The target is an antitoxin Xre/MbcA/ParS-like toxin-binding domain-containing protein from Burkholderiaceae.

Target sequence: MAKAHDSGKTPLSAQDEVPAEVMEALVALVQRMVAESGDPIGFDARQWLNRWLRGPVPALGGRLPVEFLHTPDGVVQITRILAGMQTGAYQ

Starting nanobody: QVQLQESGGGLVQAGSSLRLACAATGSSIDSKAMGWYRQAPGKQRGMVAIITVFGRTNYADSVKGRFTISRDNAKNTVYLQMNSLKPEDTATYYCHALNYGDGGSPEGAIDYWGQGTQVTVSS

Predicted starting complex, target first:
């Protein structure tokens, strides 16, 4: 990787990479919420997360959730947004 | 962005059933909370049923046990099954979609409304 070979190699989409342990924790969270709701037929938590993490989110000012997953505080913030999707609708 | 179109309303006798559908176009509903609201003349619009992104439901007390909300993300459509209809259920029914705001709360969220469909229940 000539120009991205410093350090010496930064992936072209480093901001789009999700640390494996974080991804597994988020998948488990979403799977649990789906199961608590009656497990809608055909809901694939990992596939859903791959799309959602890389789309703009109003709660983040239109930024992508994946941008936040490289710090502990960012992971907490994204986790709270996901969990709030189960609770916010009854307000 | 998302456009919502309700259908299935009409005039029915008390005790009848109706199924409302809300077809969404323009964008997917799979990351949106969805709901049905209703407004009778001279009254404020009120929540009837809501369903979260992950399938959790909540209902107004007046419709519990009689109405069921469901979503079919593959068809980009939300339904309201209305059983044992009463004259008090007469209203314009609106489909609602919500992109969650900060922390999953409705504060700062972007919401979308359909044009509404009339349900009239005669005694």

All structures and binding outcomes here are computed by a model, not measured.

The first design makes the change P106R in CDR3 of the starting nanobody, where the proline rests against the target's G88. It is predicted to bind better and becomes the template, the design on which further changes are made. The arginine only grazes the target's G88 and A89, so its contacts do not explain the gain.

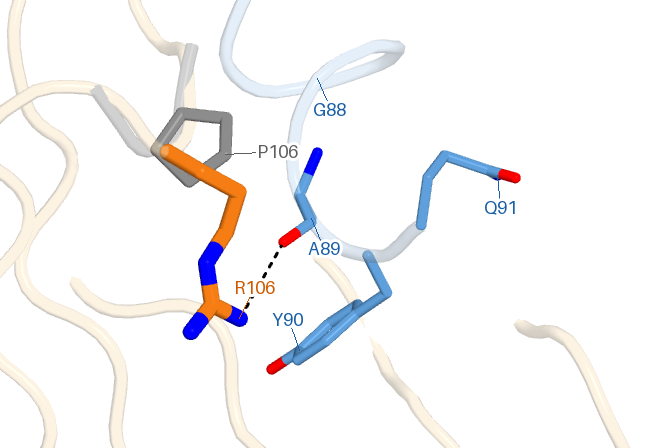
P106R beside target G88, A89, Y90 and Q91, with the old side chain gray, the new one orange and target residues blue. Throughout, dashed lines are the polar contacts of just the one model drawn; the text follows the consensus of the predictions, so the two can differ.

In CDR1, A33S adds a hydroxyl to an alanine that lightly touches the target's A89. The change is predicted to be deleterious and is dropped. Serine keeps the same faint contact, so its hydroxyl may shed water without gaining a hydrogen bond in return.

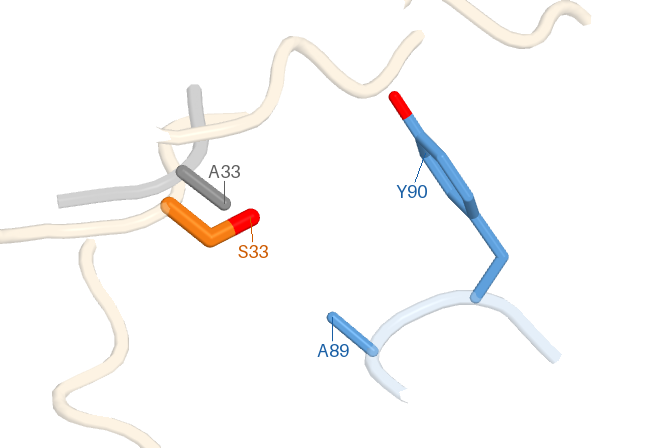
A33S near target A89 and Y90.

D30T replaces a CDR1 aspartate that has a backbone hydrogen bond to the target's W48 and a salt bridge with its R51. This design is predicted to bind worse than the template. Threonine preserves the backbone bond but has no charge to pair with R51, which probably accounts for the loss.

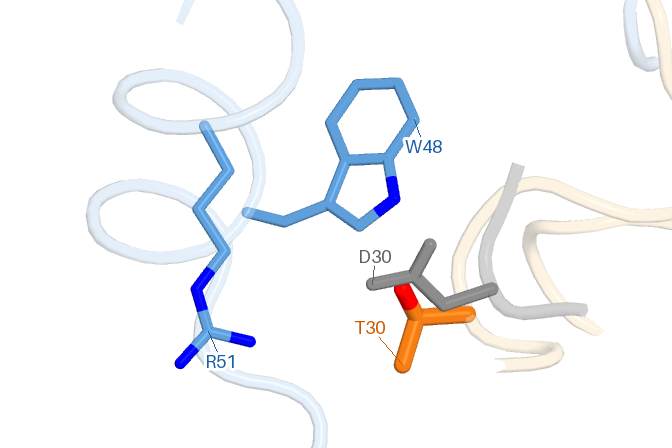
D30T with target W48 and R51.

G55N puts a side chain on a CDR2 glycine that brushes the target's S37 and P40. Predicted binding is far worse. The asparagine skims the target's D39 and F43, while the binder's F54 and R56 both lose their backbone hydrogen bonds to S37. Glycine likely permits a loop shape that larger residues disturb.

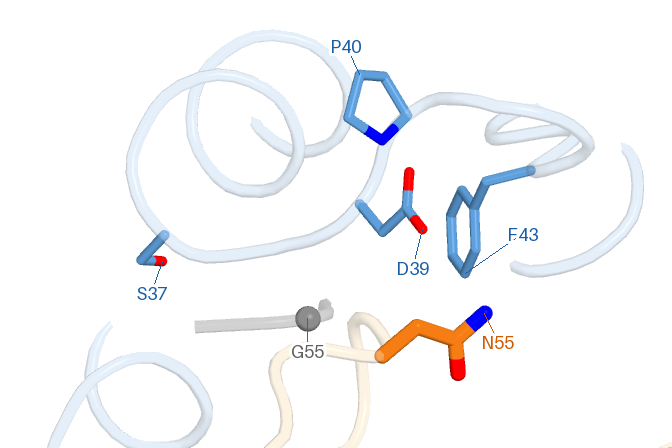
G55N among target S37, D39, P40 and F43.

G35A adds a methyl group at a CDR1 position with no consistent target contact. It is predicted to be neutral, and the template keeps glycine. The alanine lies against the target's Y90, and the binder's H96 gains a hydrogen bond to that tyrosine, a reminder that added contacts need not bring a net gain.

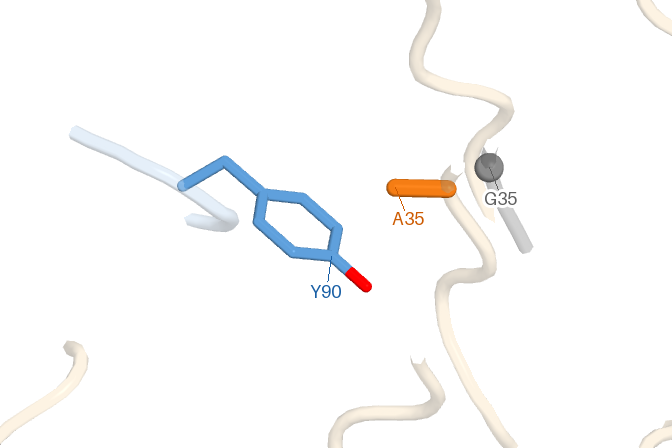
G35A next to target Y90.

A33V places a branched side chain where the binder's alanine just reaches the target's A89. The change is predicted to be strongly deleterious. Valine makes only a glancing contact with the target's M85. Together with the serine result, this suggests that position 33 has little room to spare.

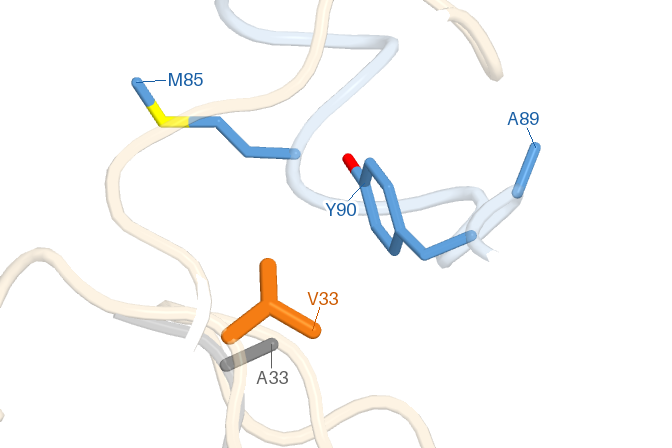
A33V with target M85, A89 and Y90.

The next design combines I50W in CDR2 with H96F, G103D and S105Q in CDR3. In the template, I50 sits against the target's Y90 and H96 has no stable contact. G103 skirts the target's A59, R80, I81 and G84, and S105 brushes its G88. The combination is predicted to bind worse. W50 gives up Y90 for a light touch on the target's A89, F96 and D103 hold no contact, and Q105 grazes the target's Q91. Lost packing on Y90 may contribute, though no change is isolated.

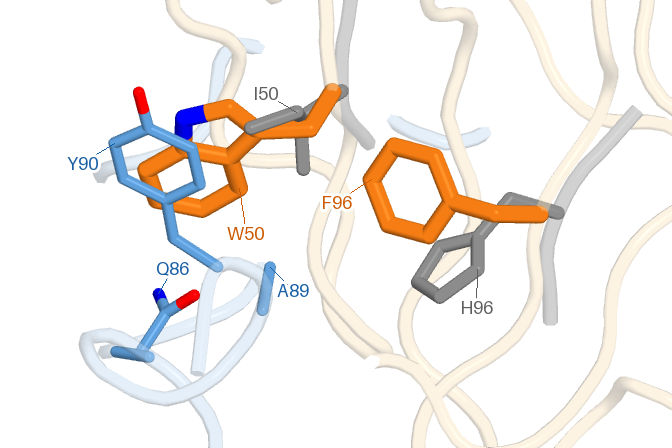
I50W and H96F near target Q86, A89 and Y90.

V53P and R56K in CDR2 come together with Y100P and D102L in CDR3. V53 leans on the target's W48, while R56 hydrogen-bonds to its S37 and Q86 and lies along the latter. Y100 rests on the target's M85 and bonds to its backbone, and D102 just meets the target's A59. This design is predicted to bind better, and all four changes enter the template.

Both prolines now sit against M85. K56 keeps the backbone bond to S37 and lies against the target's S37, Q86 and Y90, and L102 settles onto its A59 and I81. Leucine plausibly suits that nonpolar patch better than a carboxylate, and the prolines may stiffen their loops, but the credit belongs to the set.

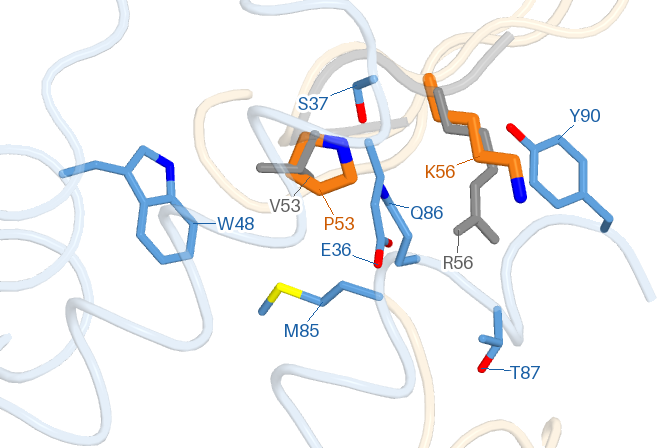
R56K and V53P with target E36, S37, W48, M85, Q86 and Y90.

S31K, I50F, N58W and N99W enlarge side chains across all three CDRs. S31 lightly touches the target's W48, W52 and M85, I50 and N58 both contact its Y90, and N99 rests on its P58. The design is predicted to bind far worse. The model cannot place it reliably on the target, so crowding is only a possible explanation.

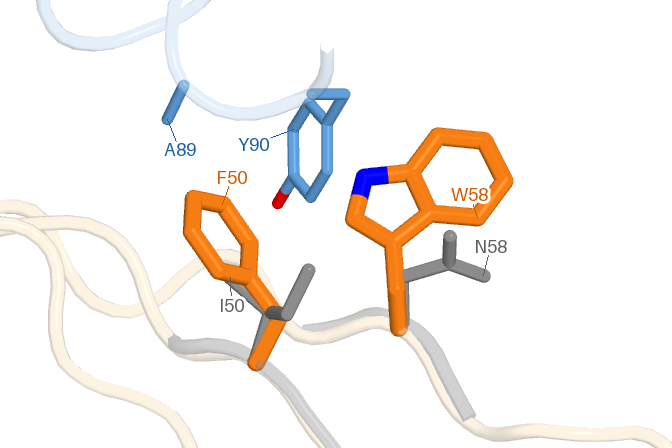
N58W and I50F, laid onto the template's pose, beside target A89 and Y90.

Another design joins D30S and S31K in CDR1 with L98I and S105D in CDR3. D30 bonds to the target's W48 and R51, S31 skims its W48, W52 and M85, and L98 and S105 graze its A89 and Q91, respectively. The set is predicted to be strongly deleterious, again with no dependable binding geometry. Serine cannot form the salt bridge, and S31K is shared with the previous design, but neither can be singled out.

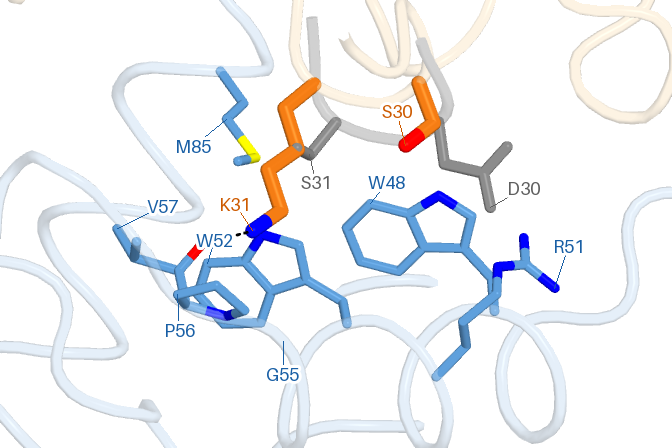
S31K and D30S near target W48, R51, W52 and M85.

A33S returns on the current template, where the alanine still brushes the target's A89. This time it is predicted to be neutral, and alanine stays. Serine touches the target's M85 and A89 only faintly. The cost of a small change appears to depend on the surrounding sequence.

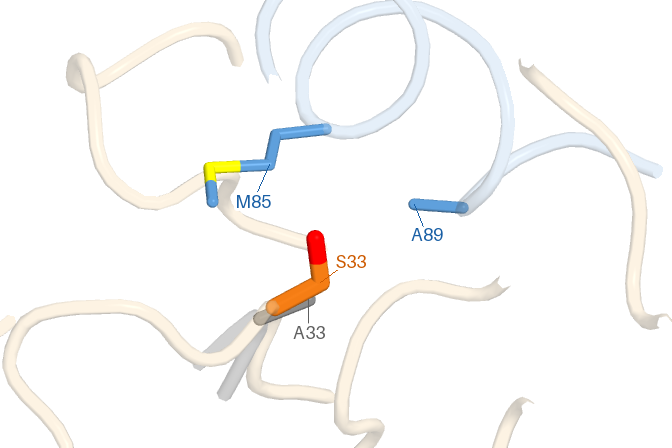
A33S beside target M85 and A89.

G55Q in CDR2 is combined with G101S, G103L and R106T in CDR3. The old residues all touch the target lightly: G55 at S37 and P40, G101 at A59 and I81, G103 at R80 and I81, and R106 at Q91. The result is predicted to bind far worse. The nanobody shifts, bringing Q55 against the target's F43 and F54 against its L82. K56 loses its packing on the target's Q86, and the new CDR3 residues make no lasting contact. Replacing three glycines may distort the loops.

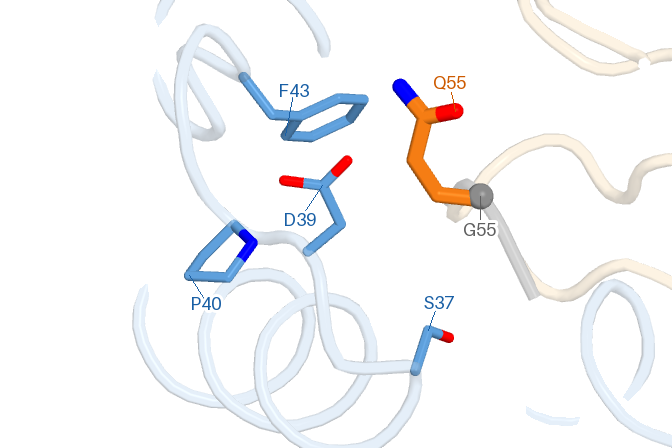
G55Q among target S37, D39, P40 and F43.

N58S shortens a CDR2 residue lying against the target's Y90. With it come G103L, S105K and G108N, at CDR3 positions that skim the target's R80 and I81, its Q91, and its P58 and A59, respectively. These changes are predicted to be deleterious together. None of the new residues engages the target consistently, and the binder's L102 loses its packing on I81, suggesting a looser fit in both loops.

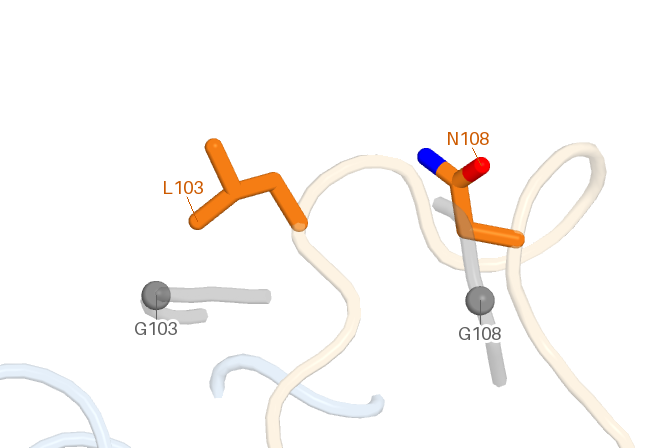
G103L and G108N, with the template laid onto the new pose and no target residue close enough to draw.

S105P restricts the CDR3 backbone at a serine that grazes the target's Q91. Predicted binding is about the same, and the change is not kept. Proline brushes the target's G88, while the binder's L102 comes away from the target's I81. That one contact therefore seems dispensable, at least here.

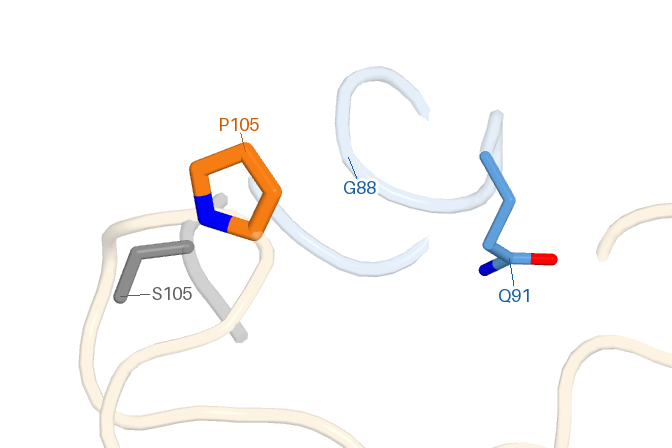
S105P with target G88 and Q91.

N99D turns an amide into a carboxylate where CDR3 rests on the target's P58. It is predicted to be beneficial and joins the template. Aspartate keeps the P58 contact, and the binder's S31 now fits against the target's M85. A subtle adjustment of the loops or a more favorable charge could be responsible, though D99 shows no salt bridge with the target.

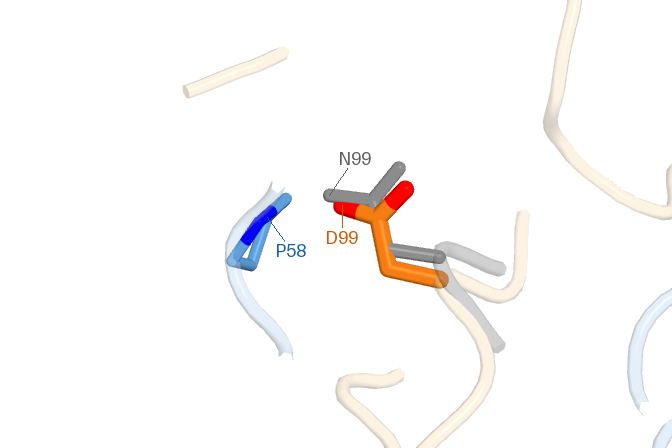
N99D against target P58.

G55D introduces a charge at the CDR2 glycine bordering the target's S37 and P40. The design is predicted to bind worse. Aspartate only skims the target's S37 and G38. The binder's I110 gains packing on the target's P58, but S31 loses its fit against the target's M85. As with asparagine, this turn seems to accommodate a side chain poorly.

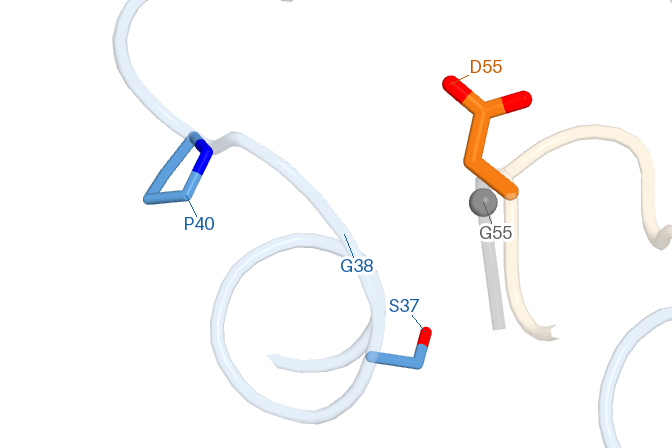
G55D near target S37, G38 and P40.

T52S and F54L in CDR2 are paired with L102V and G104P in CDR3. T52 contacts and hydrogen-bonds to the target's Q86. F54 nestles among the target's V30, M33, V34, F43, W48, M85 and Q86, with a backbone bond to its S37. L102 covers the target's A59 and I81, and G104 has a backbone bond to its Q91. The design is predicted to bind far worse, and its placement is too uncertain to read contacts from. Smaller side chains may underfill the site, and proline cannot donate a backbone hydrogen bond, but these effects cannot be separated.

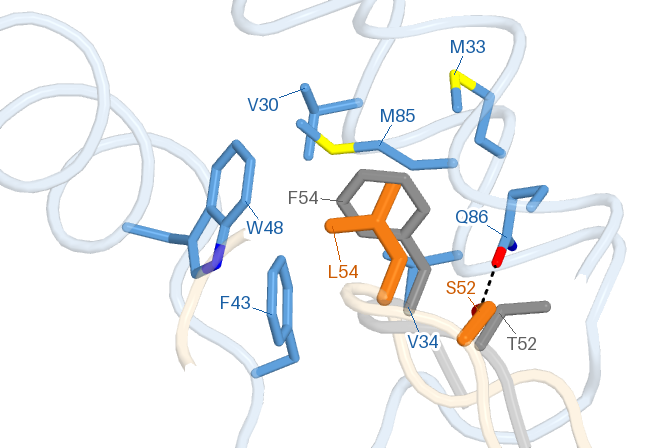
F54L and T52S with target V30, M33, V34, F43, W48, M85 and Q86.

R106L replaces the CDR3 arginine, which in this template lies along the target's Q91. The change is predicted to be strongly deleterious. Leucine finds no stable partner, and the binder's S31, I50 and K56 lose packing on the target's M85, A89 and Y90, respectively. With proline also less favored here, arginine's length or charge may help seat the wider interface.

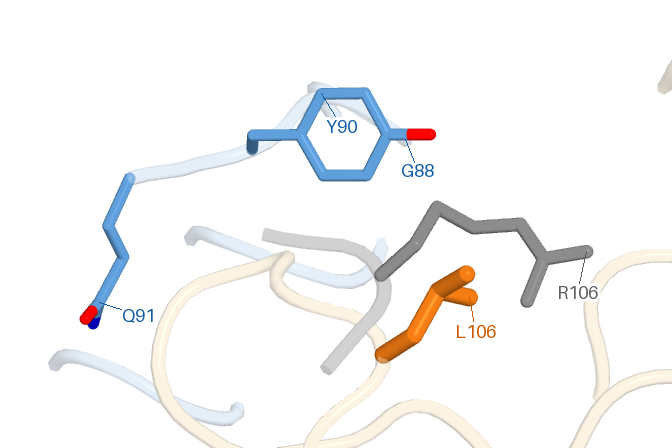
R106L beside target G88, Y90 and Q91.

D30L puts a nonpolar side chain in place of the CDR1 aspartate bonded to the target's W48 and R51. It is predicted to bind worse. Leucine keeps the backbone bond and lies against the target's W48, R51 and W52, but the salt bridge is gone and the binder's P100 loses packing on the target's M85. As the threonine also suggests, charge pairing probably matters here, and extra nonpolar contact does not make up for it.

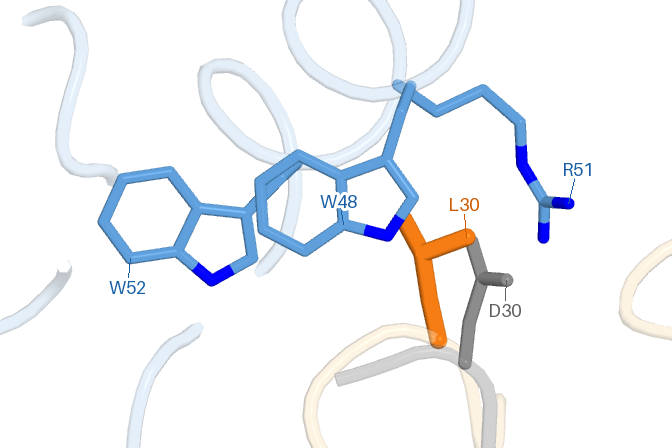
D30L with target W48, R51 and W52.

The best design carries V53P, R56K, N99D, Y100P, D102L and P106R. It is predicted to bind far better than the starting nanobody, and its interface is modelled with confidence.

Final sequence: QVQLQESGGGLVQAGSSLRLACAATGSSIDSKAMGWYRQAPGKQRGMVAIITPFGKTNYADSVKGRFTISRDNAKNTVYLQMNSLKPEDTATYYCHALDPGLGGSREGAIDYWGQGTQVTVSS

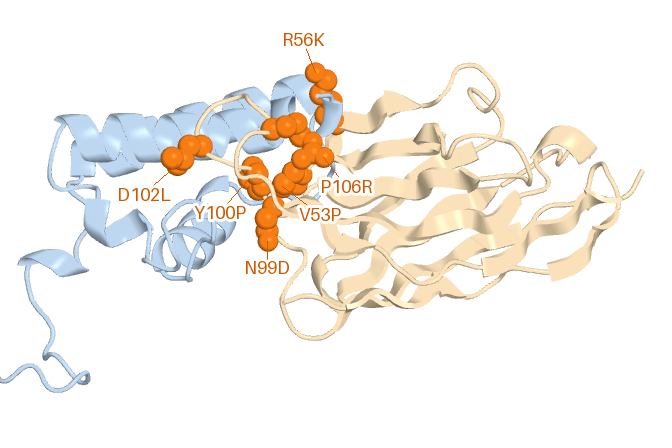
The final complex, with the target pale blue, the binder pale orange and side chains that differ from the start as orange spheres.

Against this target, the predictions favor a binder that sets the aromatic F54 into the hydrophobic pocket formed by the target's V30, M33, V34, F43, W48 and M85. Compact residues, S31, P53 and P100, gather around that same M85. Further packing comes from I50 on the target's A89, N58 on its Y90, D99 on its P58, and the nonpolar L102 on its A59 and I81.

Around this core they favor matched polar groups: an acidic D30 for the target's R51, T52 for its Q86, and a basic K56, which in the final model forms a salt bridge with its E36. Backbone hydrogen bonds tie F54 and K56 to the target's S37, and G104 to its Q91. Single changes directly support aspartate at binder positions 30 and 99 and arginine at 106, whereas P53, K56, P100 and L102 are supported only as a group.

The predictions disfavor replacing the binder's G55, putting a branched residue at 33, or removing the charge at 30 or 106. Less conclusively, because the changes come in sets, they also disfavor large aromatics at 50 and 58 and trimming T52, F54 and L102.